User: The target is a bacterial phosphoesterase.

Target sequence: MLKLGILSDTHDNVPQVRKAVALFNREMVDLVLHAGDYVAPFSVKPLFELQCDFMGVWGNNDGDKMALHRISQGKIEQTFRQEEYDGKKILLGHYFETLDALVASQVYSLIVYGHTHEPEMRKQGQTLVLNPGECGAWLYGESTVAVVDLDSLEGEIVTLP

Starting minibinder sequence: SELTKREKEEADIILKEFKEKHPEVSDKQMEEVREESYEFLRRMKANGGKSKKLTKEISKDMLRKLKVILPGISQDSIFYLMTRLVVMLHELQQ

A model of the two together, with the target as the first chain:
């Protein structure tokens, strides 16, 4: 069983990142995925308080990619990441212009994206499509993350205080 | 809630940076963006984070307005501008 913690669009909001980390540690997630838009490199540091590994991609507003790569010790890299665990393929990216085509392909068990700041969780065929929402809560006022069981493809959008 | 002199000055810095990054945006468009940015900030300041529903409505309304004013600018760039403004407002109230 692989339990995922998922967040995106943190936009420098260190307090909300810390709340996400506390939740993920309480839920004993096995891996955390960040779909981008950290913005300031120092906002990455609270992710090292996770009791599990994390990985991330660059978002559209992540201008200092080299600093993000360095401060994350290489865990934040690439525009898109494809990962596979126990035969289940995960696609992680900040924005997918061709999201509908990617979902229709049925190649992926999980597609994680961000960018819109709107949480979404839907299953189409064998693919779970997930946007954890805006963890940073600046524009829409509600801080959200997601927790997903990769084996069942069941999950939850969780509102942070 | 009227914006303080400092809030207007910081907003103008953000708008100048936006113009420099998007030189295709005309001075007339930038004047409209500036006016809408001040109103956006006034509305966010008056709400003070008290209503999450109103926060979202203010942001969606601003996005709609800026899409009309800036038809050649990506939604990503518009969200970035809006986020810069809100973060600035938050920091000055600390």

Advisor: Every structure and every effect on binding described here is a computed prediction, not a measurement.

User: What happens on mutating the binder's threonine 83 to isoleucine?

Advisor: Thr83, in helix 4, rests against the target's His11 and Trp138. The mutant comes out ahead in the prediction and becomes the parent sequence. Ile83 keeps these contacts and adds the target's Leu139, although the binder's Ser59 eases away from Leu139 and its Val86 from Trp138. Isoleucine branches like threonine but is larger and wholly nonpolar, which probably suits this hydrophobic patch.

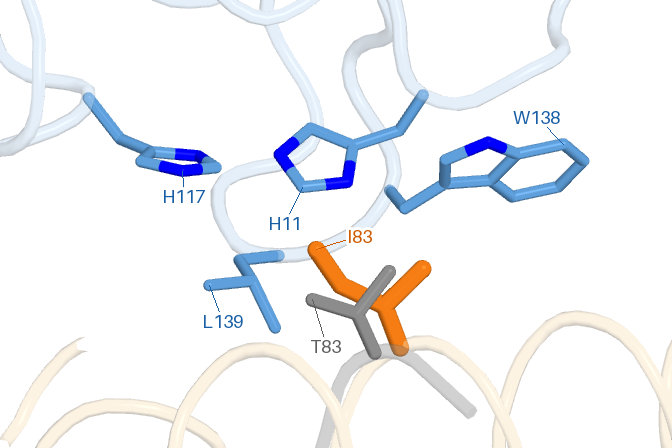
Threonine 83 to isoleucine beside His11, Trp138 and Leu139, with the old side chain gray, the new one orange and target residues blue. The close-ups each come from a single predicted structure, whose polar contacts are dashed; the text counts only contacts that most of the models share.

User: What about lysine 60 to tyrosine, isoleucine 83 to aspartate and histidine 90 to arginine together?

Advisor: Lys60, in helix 3, forms a salt bridge with the target's Glu118 and lies against Tyr140. Ile83 sits in its hydrophobic patch, and His90 touches the target's Trp138. This design comes out far behind in the prediction, with no reliable placement on the target. Losing a salt bridge and burying a charge could both hurt, but their effects cannot be separated.

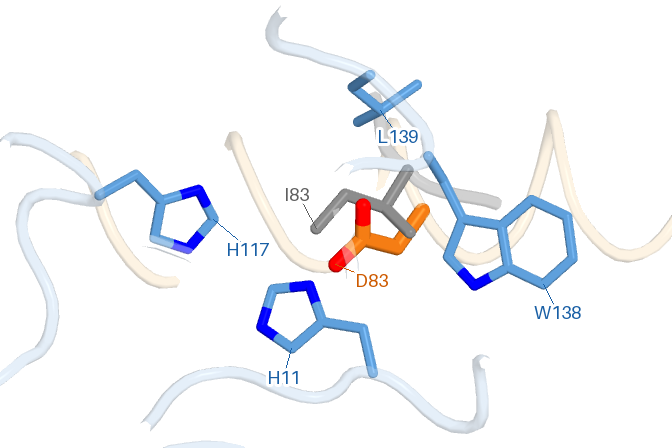
Isoleucine 83 to aspartate, with the target's His11, Trp138 and Leu139.

User: And phenylalanine 79 to tyrosine with tyrosine 80 to arginine?

Advisor: Both are in helix 4, where Phe79 meets the target's Thr116, His117 and Leu139, and Tyr80 meets Asn61. The pair comes out behind in the prediction, and its binding mode is uncertain. There may be no room for a hydroxyl at 79, though the arginine could equally be responsible.

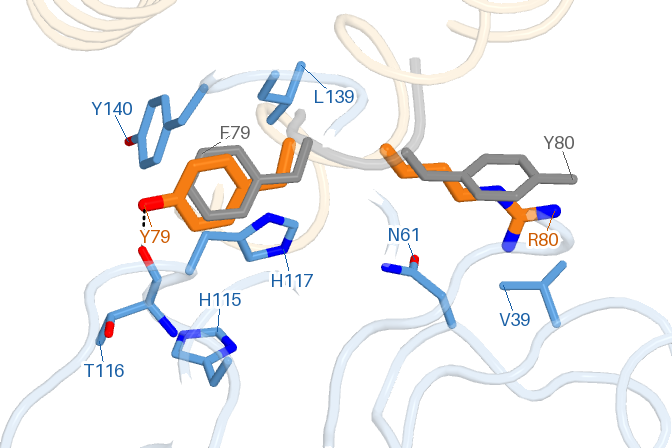
Phenylalanine 79 to tyrosine and tyrosine 80 to arginine, near the target's Asn61, Thr116, His117 and Leu139.

User: How does isoleucine 83 to leucine fare?

Advisor: Ile83 nestles among the target's His11, Trp138 and Leu139. In the prediction, leucine comes out behind, without a dependable docked structure. The two residues are isomers, so shape seems to matter here, perhaps because isoleucine branches closer to the backbone.

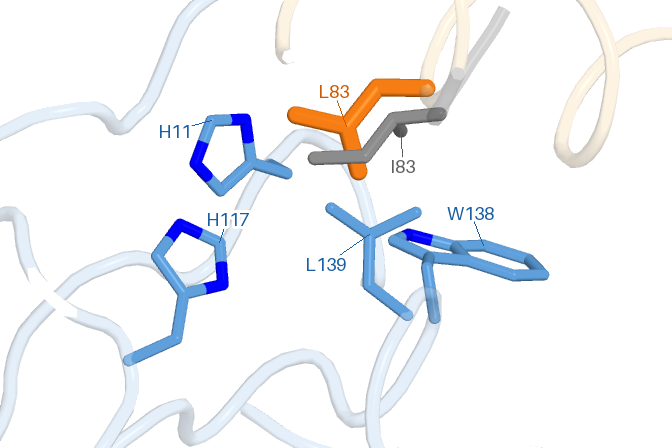
Isoleucine 83 to leucine, with the target's His11, Trp138 and Leu139.

User: What about the same swap elsewhere, isoleucine 69 to leucine?

Advisor: Ile69, in helix 3, has no lasting contact with the target. The mutant comes out level in the prediction, so the parent sequence stays. Leu69 is also clear of the target, which likely explains the indifference.

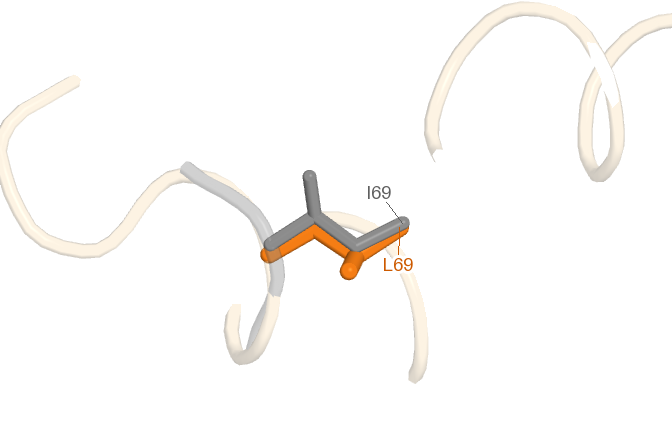
Isoleucine 69 to leucine, with no target residue near enough to draw.

User: What does lysine 60 to leucine do?

Advisor: Lys60 pairs with the target's Glu118 and leans on Tyr140. The prediction has this mutant coming out behind. Leu60 still touches Tyr140, and the binder's Ser59 settles back against Leu139, but the salt bridge is gone. The positive charge appears to supply something that nonpolar contact cannot replace.

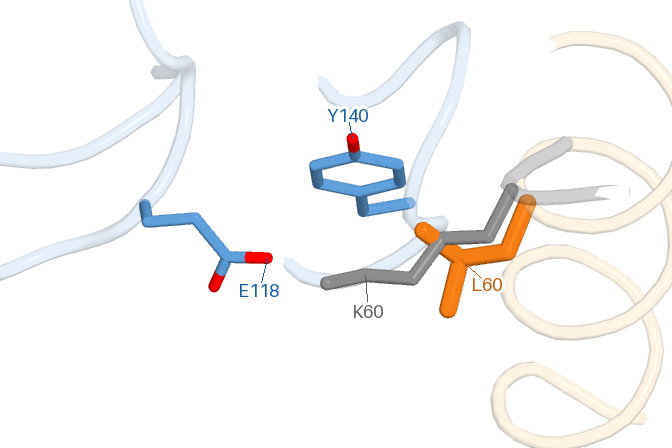
Lysine 60 to leucine, with the target's Glu118 and Tyr140.

User: Suppose the next round takes phenylalanine 79 to serine?

Advisor: The Phe79 ring lies against the target's Thr116, His117 and Leu139. Serine comes out far behind in the prediction, and no trustworthy complex emerges. A small polar side chain presumably leaves empty the space that the ring fills.

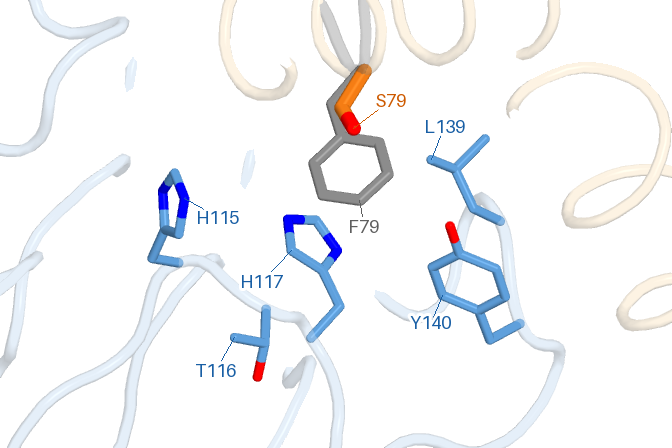
Phenylalanine 79 to serine, with the target's Thr116, His117 and Leu139.

User: And isoleucine 83 to tyrosine?

Advisor: Ile83 touches the target's His11, Trp138 and Leu139. Against the parent sequence, tyrosine comes out behind in the prediction. It keeps His11 and Trp138 and forms a hydrogen bond with the target's Asp12, but loses Leu139, which the binder's Ser59 now touches. The added bond apparently does not make up for a poorer fit to the patch.

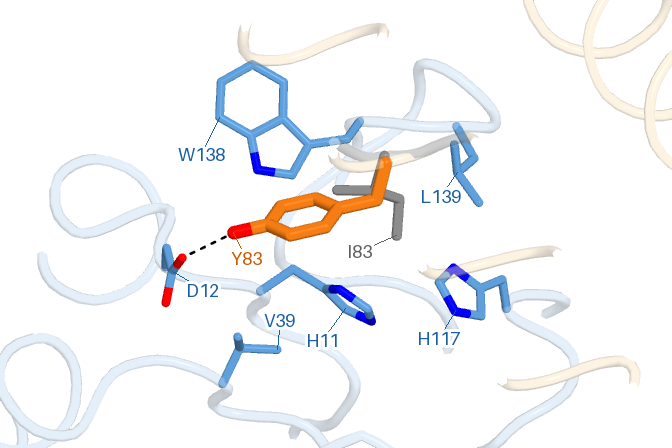
Isoleucine 83 to tyrosine, with the target's His11, Asp12, Trp138 and Leu139.

User: What comes of lysine 21 to arginine with isoleucine 83 to histidine?

Advisor: Lys21, in helix 1, makes no regular target contact, while Ile83 occupies the patch around the target's Trp138. Together the mutations come out far behind in the prediction, leaving the binder's position unresolved. A polar ring in that patch is the likelier cause, though this round does not isolate it.

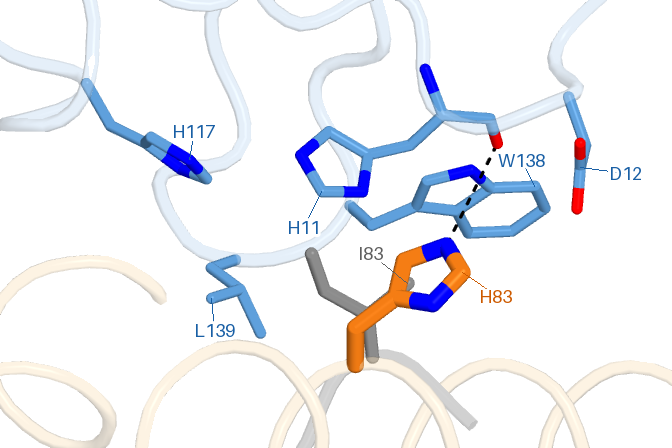
Isoleucine 83 to histidine, with the target's His11, Trp138 and Leu139.

User: What if lysine 21 to arginine comes with glutamate 24 to glutamine and serine 51 to alanine?

Advisor: Neither Lys21 nor the loop residues Glu24 and Ser51 engage the target consistently. The trio comes out about even in the prediction and is not kept. The replacements also stay off the target, though the binder's Ser59 regains its packing with Leu139. Arg21 seems tolerated, which strengthens the suspicion of His83 in the previous round.

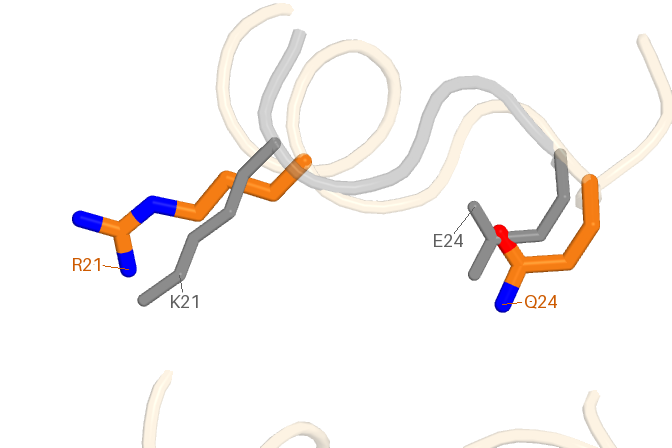
Lysine 21 to arginine and glutamate 24 to glutamine, with no target residue in drawing range.

User: How about threonine 55 to glutamine?

Advisor: Thr55, in helix 3, sits against the target's Tyr140. Glutamine comes out ahead in the prediction and joins the parent sequence. It keeps Tyr140, touches the target's Gly141 and hydrogen bonds to the backbone of Trp138. Its longer side chain probably lets an amide reach loop backbone that threonine cannot.

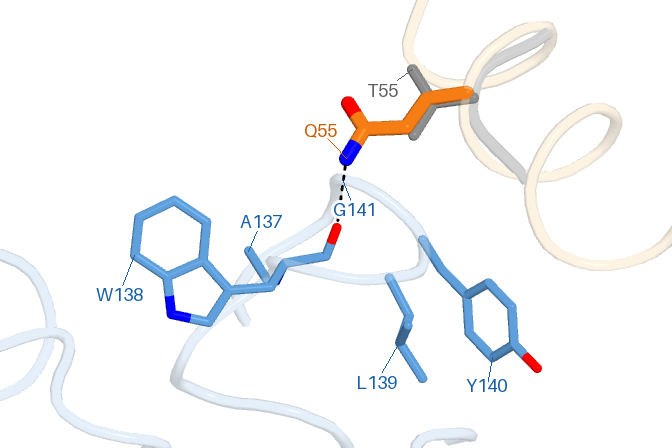
Threonine 55 to glutamine, with the target's Trp138, Tyr140 and Gly141.

User: What is the effect of aspartate 76 to leucine?

Advisor: Asp76, in helix 4, touches and hydrogen bonds to the target's Asn60 and His115, and makes a backbone hydrogen bond with Asn61. With leucine, the design comes out behind in the prediction. Leu76 still touches Asn60 and His115, but the hydrogen bonds disappear. This polar site seems to need a partner that can bond to it as well as fill it.

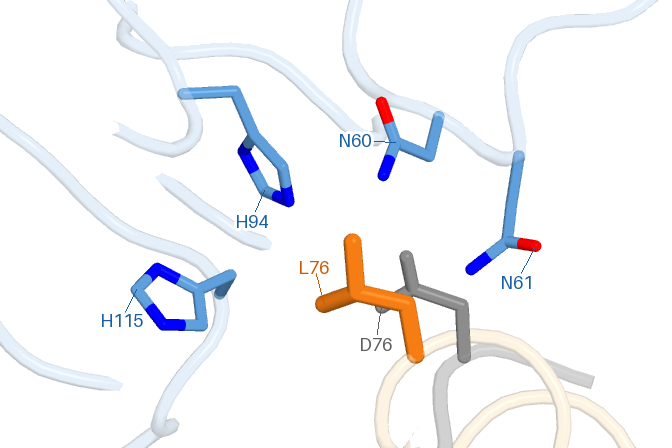
Aspartate 76 to leucine, with the target's Asn60, Asn61 and His115.

User: And isoleucine 83 to alanine?

Advisor: Ile83 spans the target's His11, Trp138 and Leu139. Alanine comes out far behind in the prediction. It reaches only His11, so a methyl group is probably too small to cover the hydrophobic residues.

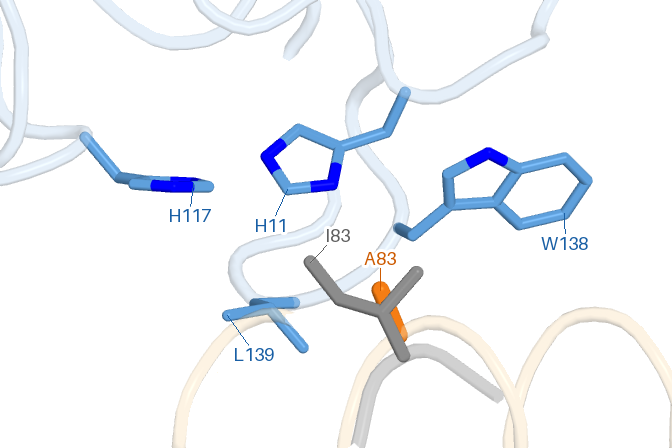
Isoleucine 83 to alanine, with the target's His11, Trp138 and Leu139.

User: What about leucine 63 to alanine plus tyrosine 80 to alanine?

Advisor: Leu63, in helix 3, only grazes the target's Tyr140, and Tyr80 rests on Asn61. The double mutant comes out ahead in the prediction, so both alanines enter the parent sequence. Ala63 has no persistent target contact, and Ala80 just brushes Asn61. The contacts do not explain the gain, and neither mutation can be credited alone.

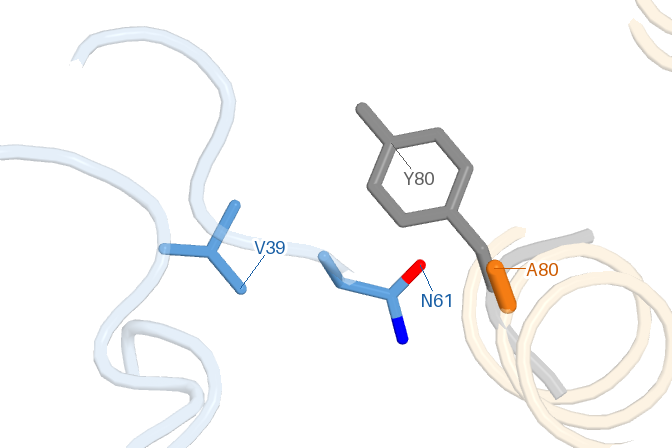
Tyrosine 80 to alanine, with the target's Val39 and Asn61.

User: Does valine 86 to isoleucine change anything?

Advisor: Val86, in helix 4, makes only glancing contact with the target's Trp138. The prediction shows the mutant coming out level, and valine stays. Ile86 presses against Trp138 and Leu139, while the binder's Lys52 loses a hydrogen bond to the backbone of the target's Gly141. The gain and loss may cancel.

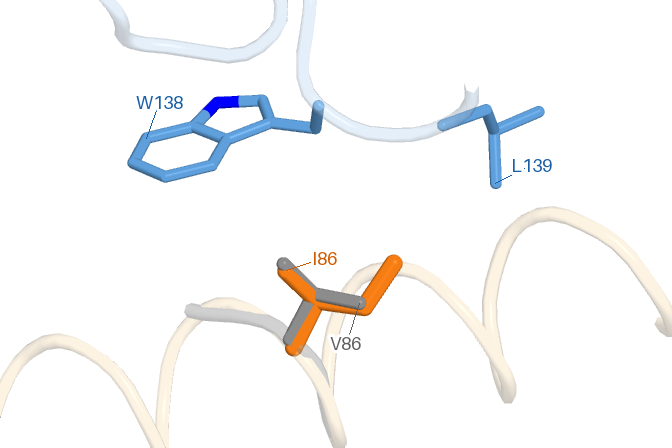
Valine 86 to isoleucine, with the target's Trp138 and Leu139.

User: How do glutamate 32 to lysine, phenylalanine 40 to tyrosine and methionine 44 to arginine do together?

Advisor: All are in helix 2, and none of the old residues holds a contact with the target. This combination comes out ahead in the prediction and is carried forward whole. Arg44 hydrogen bonds to the backbone of the target's Trp138, Tyr40 skims Leu139, and Lys32 stays clear. The binder's Ser59 packs against Leu139 again, while its Lys52 loses the bond to Gly141. Arginine's long reach is a plausible reason for the gain, but it is not tested alone.

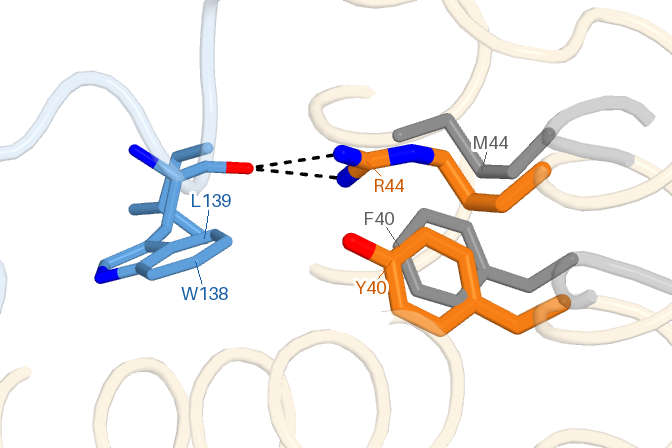
Methionine 44 to arginine and phenylalanine 40 to tyrosine, with the target's Trp138 and Leu139.

User: What about arginine 44 to valine, lysine 56 to tyrosine and alanine 80 to glycine?

Advisor: Arg44 bonds to the target's Trp138 backbone. Lys56, in helix 3, forms a salt bridge with the target's Glu118 and touches Tyr140, while Ala80 brushes Asn61. In the prediction, the set comes out behind. Val44 loses contact, and the binder's Gln55 also drops its bond to Trp138. Tyr56 touches Glu118 and Tyr140, with a hydrogen bond replacing the salt bridge, and Gly80 still grazes Asn61. The lost polar interactions could be the cause, as could glycine loosening the helix.

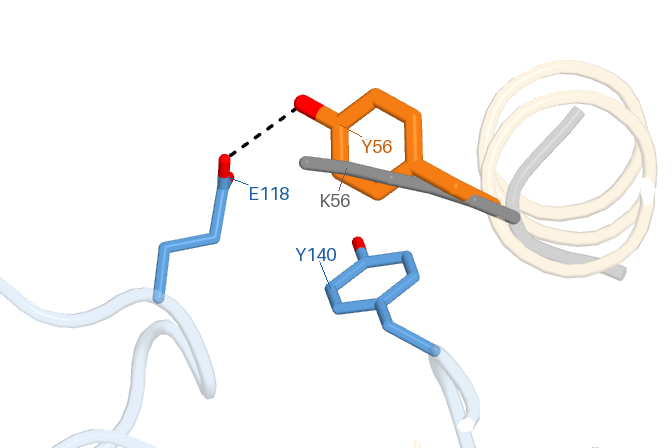
Lysine 56 to tyrosine, with the target's Glu118 and Tyr140.

User: And serine 59 to asparagine, aspartate 76 to leucine and phenylalanine 79 to tryptophan?

Advisor: Ser59, in helix 3, bonds to the target's Leu139 backbone and touches Leu139 and Tyr140. Asp76 bonds to the target's Asn60, Asn61 and His115, despite lying near the like-charged Asp37. Phe79 meets Thr116, His117 and Leu139. The mutant comes out far behind in the prediction, with no credible docking. Leu76 is already unfavorable alone, and larger residues at 59 and 79 may add crowding.

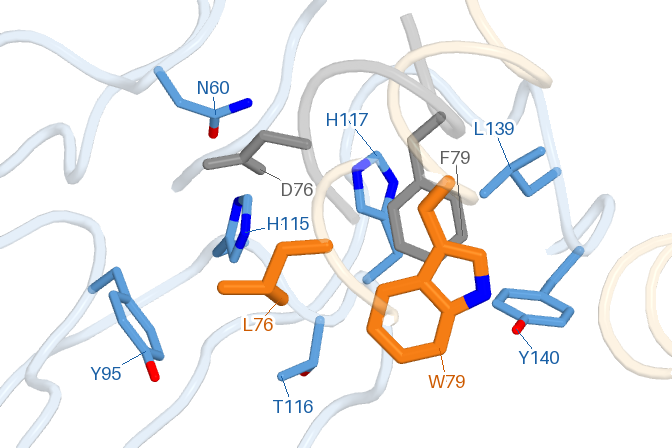
Aspartate 76 to leucine and phenylalanine 79 to tryptophan, with the target's Asn60, His115, His117 and Leu139.

User: Which design is best overall?

Advisor: The best is the parent sequence carrying Lys32, Tyr40, Arg44, Gln55, Ala63, Ala80 and Ile83. It comes out far ahead of the starting design in the prediction, with a confidently modelled interface.

Final sequence: SELTKREKEEADIILKEFKEKHPEVSDKQMEKVREESYEYLRRRKANGGKSKKLQKEISKDMARKLKVILPGISQDSIFALMIRLVVMLHELQQ

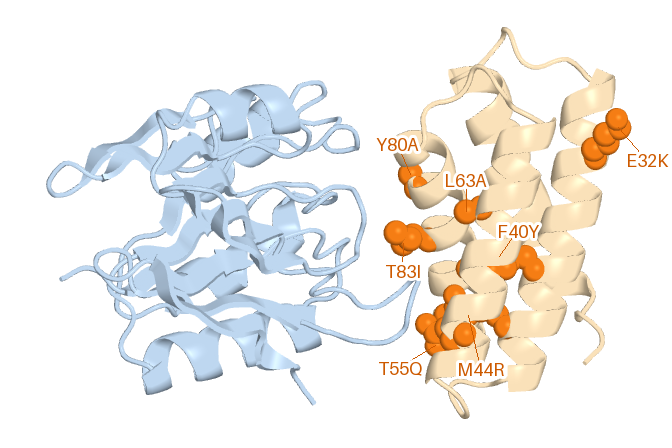
The whole final complex, with the target pale blue, the binder pale orange and side chains that differ from the start as orange spheres.

User: What does this target want from a binder?

Advisor: The predictions favor nonpolar cover for the target's Trp138 and Leu139, centered on the binder's Phe79 and Ile83 and flanked by Met82, Val86, Val87 and His90. Shape matters at 83, where isoleucine beats threonine, leucine, tyrosine and alanine.

Around that core, they favor polar side chains that reach the backbone of the same target residues, as the binder's Arg44, Gln55 and Ser59 do, although only Gln55 is tested alone. They also favor positive charge facing the target's Glu118, from Lys56 and Lys60, and a hydrogen bonding residue such as Asp76 beside the target's Asn60 and His115. Alanines at binder positions 63 and 80 are favored as a pair.

The changes to avoid, according to the predictions, are shrinking 79 or 83, putting leucine at 60 or 76, and probably placing a charge or polar ring at 83. Conservative changes away from the interface offer little predicted gain.